User: The target is DNA topoisomerase IV from Hyphomicrobiales, possibly just one domain: MTALVTESRFDNPDRAYNAIIDAHRDLDDAASAYFNAKLVLILANHIGDQTVLEQALQLAASDSE

The starting binder is an antibody Fv: VH: QVQLVQSGAEVKKPGSSVKVSCKASGGTISRSPVSWVRQAPGQGLEWMGWIFQILGIINYAQKFQGRVIITADESSNTAYMELNSLKSEDTAVYYCAKEEEATNLLQAVLQGLRLEIWGQGTMVTVSS VL: DIVLTQTPLSLPVSLGDQASISCRSSQSLSNILGKNDLHWYLQKPGQSPKLLIYKVSNRYSGVPDRFSGSGSGTDFTLKISRVEAEDLGVYFCSQVDKTPTITFGAGTKLELK

Here is the predicted structure of the unmutated complex.
């Protein structure tokens, strides 16, 4: 059974978080939006699991304001 | 096969504006970036900006920021480039160009902003 | 602010010659995967530019195998193993940065002697 994991999976989650933040440092809004779209596709391909992807999309949409 | 067809040549006076259209057929205008590139007579290529309509983002080259407006209309499958406050050095052929839509996830991941499909060009002449 | 410098600006050839065109970038174009977003376009007289080579060495659909691209980092080369009449025109290199924005080289005119 494959399900989206929502618990922490990194030994050092601060390092992972900062790496993502730092990747945006010099990007304006347009560049950031393009970068994020590409990053999502790269990660989705690496995950390679339709059920997990759909659960992640549902979670992301539920936090929308 | 995707094709881009642009509006016809225009002659403009300095200080006026021009709006060039770029209609796609055999594909969509909204689901991949559309760039505008100009070429002054006898000169090289100069990128002006792109629009990625489905993501709601537009990026302008710094040289044209404040003078260029790039838009797209999904219902007519047409992109537009408007250049304001025209000067004689704006005399050029204006091209729209885009990449092909991805057909699978790996292609989408590996695509860059490369200009695979080009319109025929629109000559804009700015003279008094 | 990436600048692409093409050499030569004009390349006179005879049909059947090999041709070599250089594109040098002011900054390294390598990414984390060792791939470079450097592309080559050909503009034949009176026509729109056309994509020839993408990401340094990949031929676009319909491009003959006499065209090859190579290079990494700051130095890139387009080679034509045996020039044909349909190859005459202006060759532009381009790069795409992380913004993304596109920069073009000034062009190299491939013309008959």
């Amino acid at each position: 059974m494959t399900a989206l994991v929502t618990e922490s999976r990194f030994d050092n989650p601060d390092r992972a978080y900062n790496a993502i933040i730092d990747a945006h440092r010099d990007l304006d809004d347009a560049a950031s939006a393009y970068f994020n779209a590409k990053l999502v596709l790269i990660l989705a391909n690496h995950i390679g699991d339709q059920t997990v992807l759909e659960q992640a999309l549902q979670l992301a949409a539920s936090d929308s304001e | 096969q995707v094709q881009l067809v642009q509006s016809g040549a225009e002659v403009k006076k300095p200080g006026s504006s021009v709006k060039v259209s770029c209609k796609a057929s055999g594909g969509t205008i909204s689901r991949s970036p559309v760039s505008w590139v100009r070429q002054a007579p006898g000169q090289g290529l100069e990128w002006m900006g792109w629009i990625f309509q489905i993501l709601g983002i537009i990026n302008y080259a710094q040289k044209f920021q404040g003078r260029v407006i790039i838009t797209a209309d999904e219902s007519s499958n047409t992109a537009y480039m408007e250049l304001n406050s025209l000067k004689s050095e704006d005399t050029a052929v204006y091209y729209c160009a885009k990449e092909e839509e991805a057909t699978n996830l790996l292609q989408a991941v590996l695509q860059g902003l490369r200009l695979e499909i080009w319109g025929q060009g629109t000559m804009v002449t700015v003279s008094s | 602010d990436i600048v692409l410098t093409q050499t030569p600006l004009s390349l006179p050839v005879s049909l059947g010659d090999q041709a070599s065109i250089s594109c040098r970038s002011s900054q390294s174009l390598s990414n984390i995967l060792g791939k470079n977003d450097l592309h080559w376009y050909l503009q034949k007289p009176g026509q729109s530019p056309k994509l020839l080579i993408y990401k340094v060495s990949n031929r676009y659909s319909g491009v003959p195998d006499r065209f090859s691209g190579s290079g990494s980092g700051t130095d890139f080369t387009l080679k034509i193993s045996r020039v044909e009449a349909e190859d005459l025109g202006v060759y532009f290199c381009s790069q795409v940065d992380k913004t993304p924005t596109i920069t073009f080289g000034a062009g190299t005119k491939l013309e008959l002697k």

Where do they meet?

Expert: On a mostly helical patch of the target. Heavy Trp50, Phe52 and Ile57 in CDR-H2 and light Pro100 in CDR-L3 gather around the target's Tyr34. In CDR-H3, heavy Leu105 meets target Leu41 and Asn45, and heavy Val109 meets Leu41 and Ile42.

Numbering is sequential along each chain, and residues not marked heavy or light are the target's. None of these binders has been made or tested; structures and outcomes alike are computed.

User: How does binding shift, if at all, with heavy F52W and heavy L113E?

Expert: It isn't predicted to shift much, so the starting design remains the baseline. In CDR-H2, heavy Trp52 rests against Tyr34 as phenylalanine does. In CDR-H3, heavy Glu113 trades a faint touch on Tyr34 for a salt bridge with Lys38, and heavy Gln111 gains a backbone hydrogen bond to Tyr34. These additions bring no evident net gain.

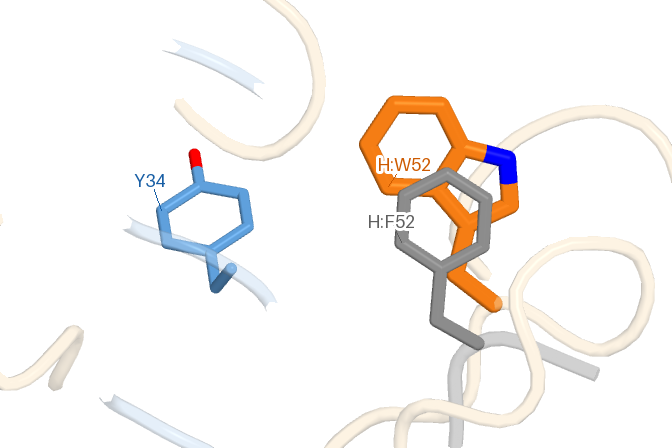
Heavy F52W beside Tyr34, with the old side chain gray, the new one orange and target residues blue. Only one of the repeated predictions is pictured each time, with dashes for its possible hydrogen bonds; only those that persist from model to model count as bonds in the text.

User: Could light K98R and light T101K give a tighter hold?

Expert: Yes, the predicted hold is tighter, and this design becomes the baseline. In CDR-L3, light Lys98 only grazes Ala31, whereas arginine hydrogen-bonds to the backbone of Ala23 and Arg25 and lies against Leu27. Its branched tip suits backbone carbonyls. Light Lys101 just reaches Asp28, where threonine has no steady contact, and light Thr99 settles against Ala31. The replacements come together, so neither gets sole credit.

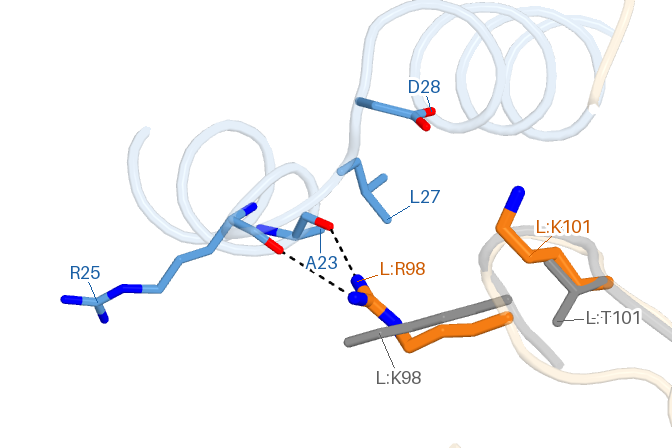
Light K98R and T101K with Ala23, Arg25, Leu27 and Asp28.

User: Are light L38F and light T99N favourable or unfavourable?

Expert: Favourable in the model, and both join the baseline. Light position 38, in CDR-L1, makes no steady target contact with either side chain, and light Asn99 keeps threonine's contact with Ala31. Elsewhere, heavy Leu55 and Val109 now press on Tyr34, and light Lys101 forms a salt bridge with Asp28. The benefit may be indirect, through how the loops sit.

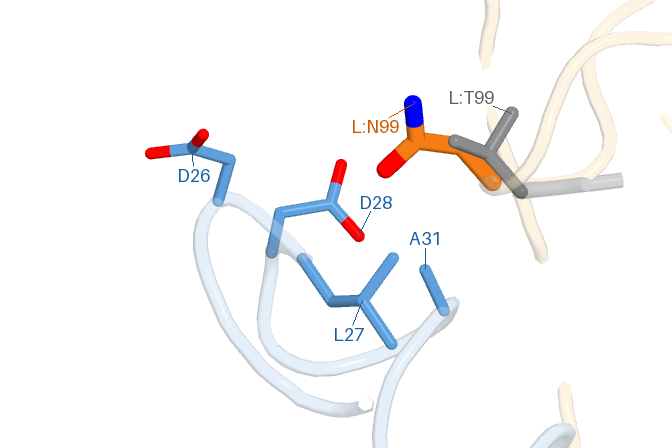
Light T99N with Asp26, Leu27, Asp28 and Ala31.

User: Suppose someone swaps in heavy F52I. Is that an upgrade?

Expert: No, a predicted downgrade. Isoleucine still meets Tyr34, but heavy Val109 loses that residue, heavy Leu106 loses Ile42, and the Asp28 salt bridge goes. A flat ring may support the packing around tyrosine better than a branched side chain.

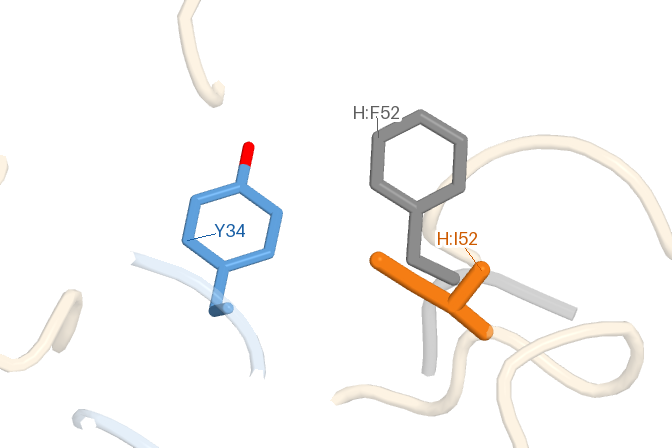
Heavy F52I beside Tyr34.

User: With heavy L55A and heavy L110R, is the binder stronger or weaker than the baseline?

Expert: Far weaker, by prediction. Heavy Leu55 in CDR-H2 covers Tyr34 and heavy Leu110 in CDR-H3 covers Ile42, and neither new side chain holds a contact. The binder shifts, and heavy Leu106 leaves Leu41, Ile42 and Asn45, though heavy Leu105 and Val109 pick up contacts nearby. Alanine is probably too short, and arginine a poor partner for a greasy surface.

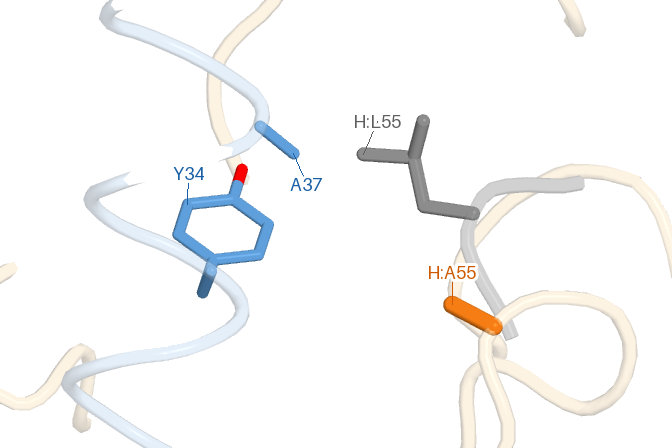
Heavy L55A with Tyr34 and Ala37.

User: Do heavy F52Q and heavy L106V make it less effective at binding?

Expert: Yes, less effective in the model. Heavy Gln52 hardly reaches Tyr34, and heavy Val106 keeps Asn45 but gives up leucine's contacts with Leu41 and Ile42. The binder shifts, also losing heavy Leu105 on Leu41, heavy Val109 on Tyr34 and the Asp28 salt bridge. Both replacements remove nonpolar bulk, a plausible cause.

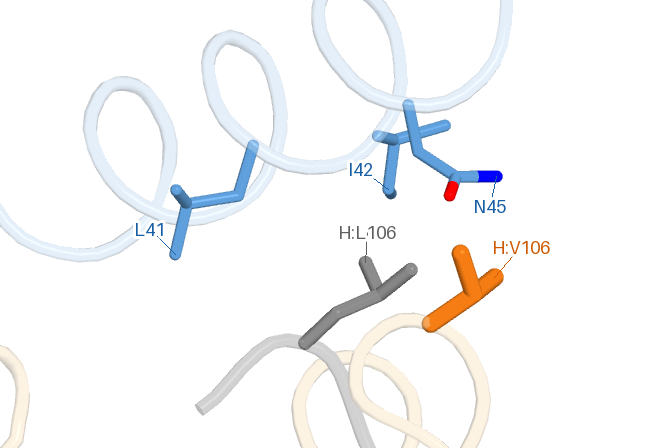
Heavy L106V with Leu41, Ile42 and Asn45.

User: Which way, if any, does binding move with heavy V109W?

Expert: Downward, as predicted. Valine touches Tyr34, Lys38 and Leu41; tryptophan exchanges Tyr34 for Ile42. Meanwhile heavy Leu55 loses Tyr34, heavy Leu106 loses Ile42, and the Asp28 salt bridge breaks. The large ring seems to crowd its neighbours.

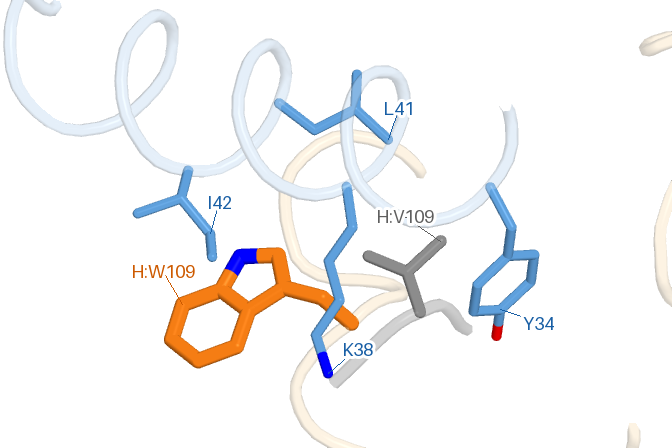
Heavy V109W with Tyr34, Lys38, Leu41 and Ile42.

User: Could heavy L55F and light R98M tighten the hold?

Expert: No, a looser hold is expected. Heavy Phe55 lies against Ala37 and Leu41 instead of Tyr34. Light Met98 cannot donate arginine's hydrogen bonds to Ala23 and Arg25, and merely brushes Ala31. CDR-H3 also loses contacts with Tyr34, Leu41 and Ile42, though heavy Val109 picks up Ile42. Either replacement could be responsible.

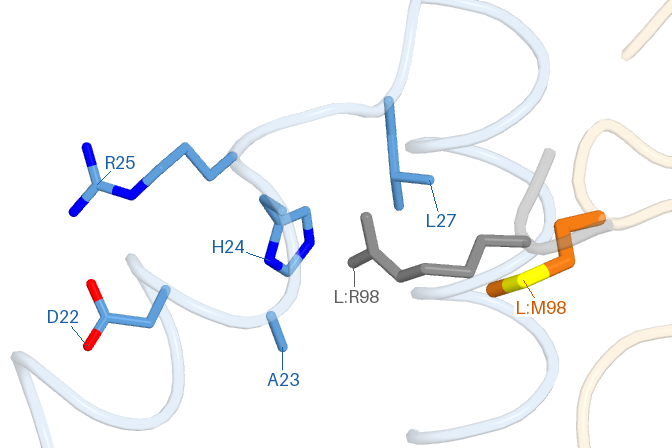
Light R98M with Ala23, Arg25, Leu27 and their neighbours.

User: Are heavy L106K and light R98N favourable or unfavourable for binding?

Expert: The prediction is unfavourable. Heavy Lys106 makes none of leucine's contacts with Leu41, Ile42 and Asn45, perhaps because its charge prefers water. Light Asn98 can donate hydrogen bonds but looks too short to reach the target backbone, and only skims Leu27. The binder shifts, taking heavy Leu55 and Val109 off Tyr34.

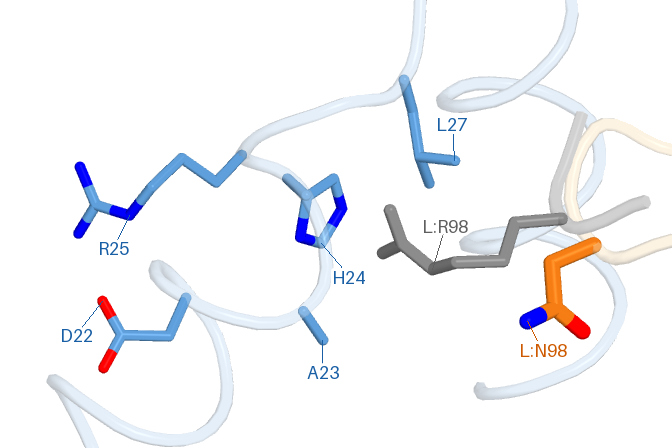
Light R98N with Ala23, Arg25, Leu27 and their neighbours.

User: Would heavy I57Y with heavy L105I be an upgrade?

Expert: No, a computed downgrade. Heavy Tyr57 keeps Ala33 and Tyr34, adding Ala37 and a hydrogen bond to the Ala33 backbone, but loses Ala30. Heavy Ile105 has only a glancing contact with Leu41, where leucine sits snugly. Heavy Leu55 also leaves Tyr34, and the Asp28 salt bridge disappears. The new hydrogen bond apparently cannot offset these losses.

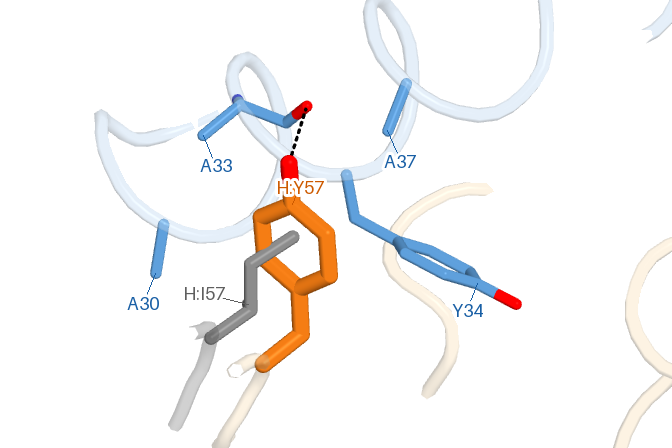
Heavy I57Y with Ala30, Ala33, Tyr34 and Ala37.

User: Is heavy I57M alone stronger or weaker than the baseline?

Expert: Weaker in the model. Methionine retains Ala33 and Tyr34 but, like tyrosine, misses Ala30, and light Lys101 again loses Asp28. Compact, branched isoleucine seems a better fit for this shallow, alanine-rich surface.

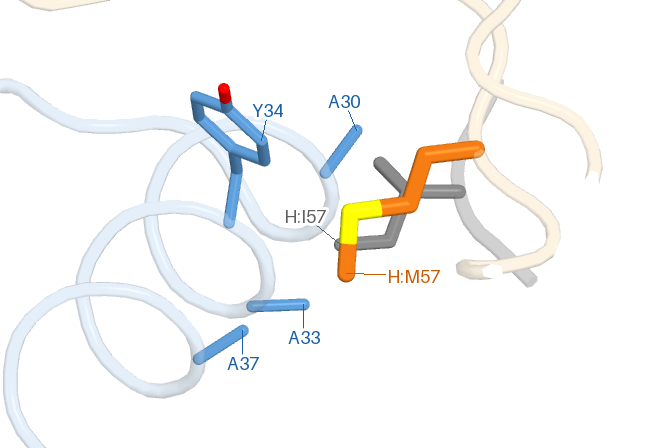
Heavy I57M with Ala30, Ala33, Tyr34 and Ala37.

User: Do heavy L106G and light P100N render the binder less effective?

Expert: Yes, it is predicted to be less effective. With no side chain, heavy Gly106 abandons Leu41 and Ile42 and scarcely meets Asn45. Light Asn100 still contacts Tyr34, as proline does, but heavy Leu55 and Val109 no longer do. Lost packing is a likely cause, though removing proline may also loosen CDR-L3.

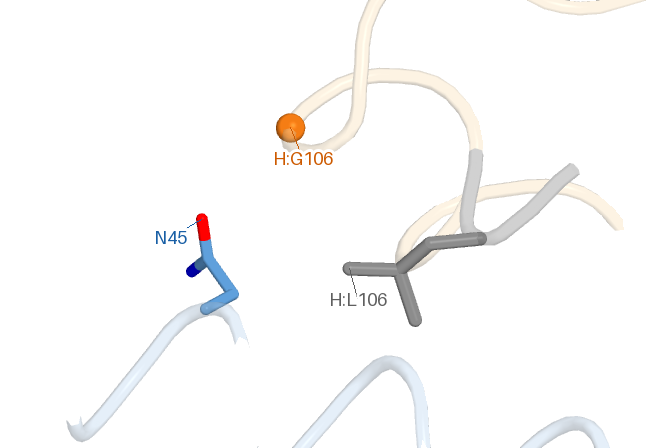
Heavy L106G near Asn45, with the old binder laid onto the new pose.

User: How does binding shift, if at all, with heavy E99Q?

Expert: The modelled shift is upward, and this design becomes the baseline. Heavy position 99, at the base of CDR-H3, has no steady target contact before or after, so contacts don't explain the gain. Removing a negative charge might help the loop settle or suit the acidic target, but that is conjecture.

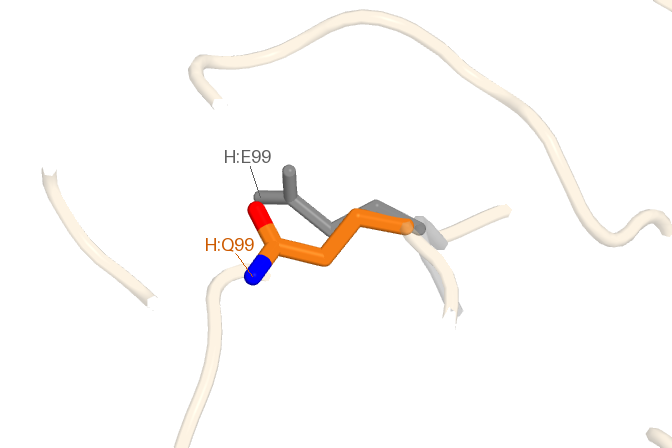
Heavy E99Q, with no target residue close enough to draw.

User: Could light R98W and light K101N give a tighter hold?

Expert: No, the predicted hold is far looser. Light Trp98 loses the hydrogen bonds to Ala23 and Arg25 and only grazes Leu27, while light Asn101 loses the salt bridge with Asp28. CDR-L3 gives up its positively charged anchors together, which probably explains the size of the drop.

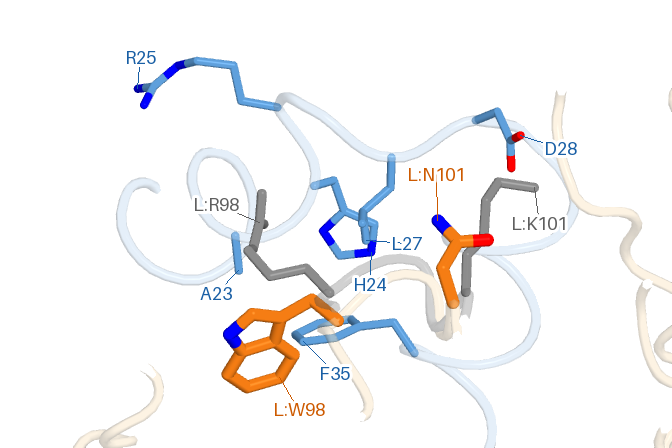
Light R98W and K101N with Ala23, Arg25, Leu27, Asp28 and nearby residues.

User: Is heavy F52L favourable or unfavourable?

Expert: Unfavourable, according to the prediction. Leucine keeps phenylalanine's contact with Tyr34, but heavy Leu55 loses its own. As with isoleucine, being hydrophobic seems insufficient without the ring.

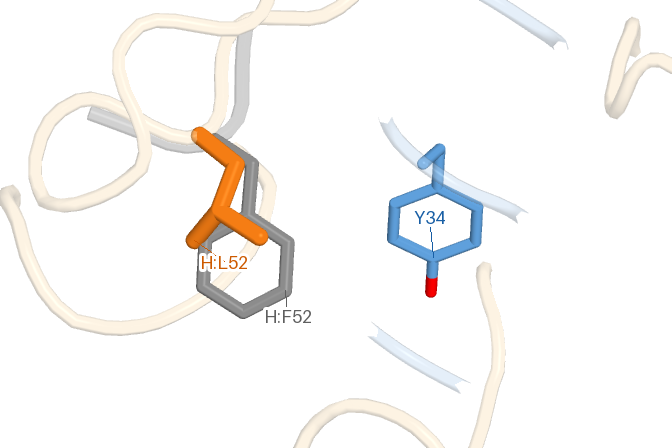
Heavy F52L beside Tyr34.

User: Which design comes out best overall?

Expert: The one carrying heavy E99Q and light L38F, K98R, T99N and T101K. It is predicted to bind far better than the start, with a confidently modelled interface.

Its sequence is: VH: QVQLVQSGAEVKKPGSSVKVSCKASGGTISRSPVSWVRQAPGQGLEWMGWIFQILGIINYAQKFQGRVIITADESSNTAYMELNSLKSEDTAVYYCAKQEEATNLLQAVLQGLRLEIWGQGTMVTVSS VL: DIVLTQTPLSLPVSLGDQASISCRSSQSLSNILGKNDFHWYLQKPGQSPKLLIYKVSNRYSGVPDRFSGSGSGTDFTLKISRVEAEDLGVYFCSQVDRNPKITFGAGTKLELK

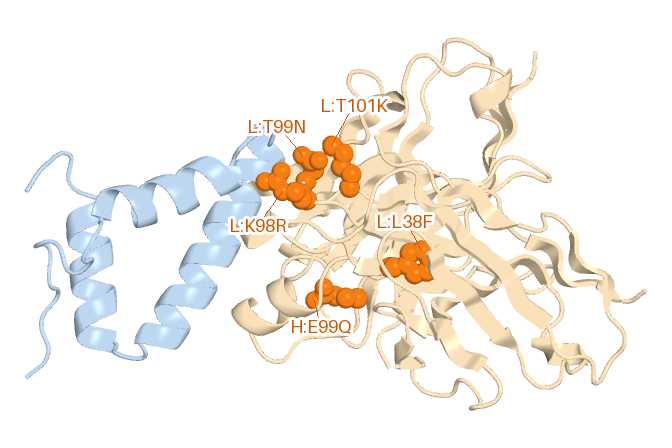
The whole final complex, with the target pale blue, the binder pale orange and side chains that differ from the start as orange spheres.

User: What does this target want from a binder?

Expert: The predictions favor close nonpolar packing around Tyr34, supplied by heavy Trp50, Phe52, Leu55, Ile57 and Val109 and light Pro100. Heavy position 52 does best with an aromatic ring, 57 with isoleucine reaching Ala30, and 109 with compact valine over tryptophan. Further along the helix, they favor leucines at heavy 105, 106 and 110 against Leu41, Ile42 and Asn45.

At the target's loop, they favor long, positive side chains: light Arg98 for the Ala23 and Arg25 backbone, and light Lys101 for Asp28. Away from direct contact, heavy position 99 does better with glutamine than glutamate.

They argue against shrinking or charging the leucines that touch the target, and against removing the CDR-L3 charges. That evidence comes from paired replacements, so each position's share remains uncertain.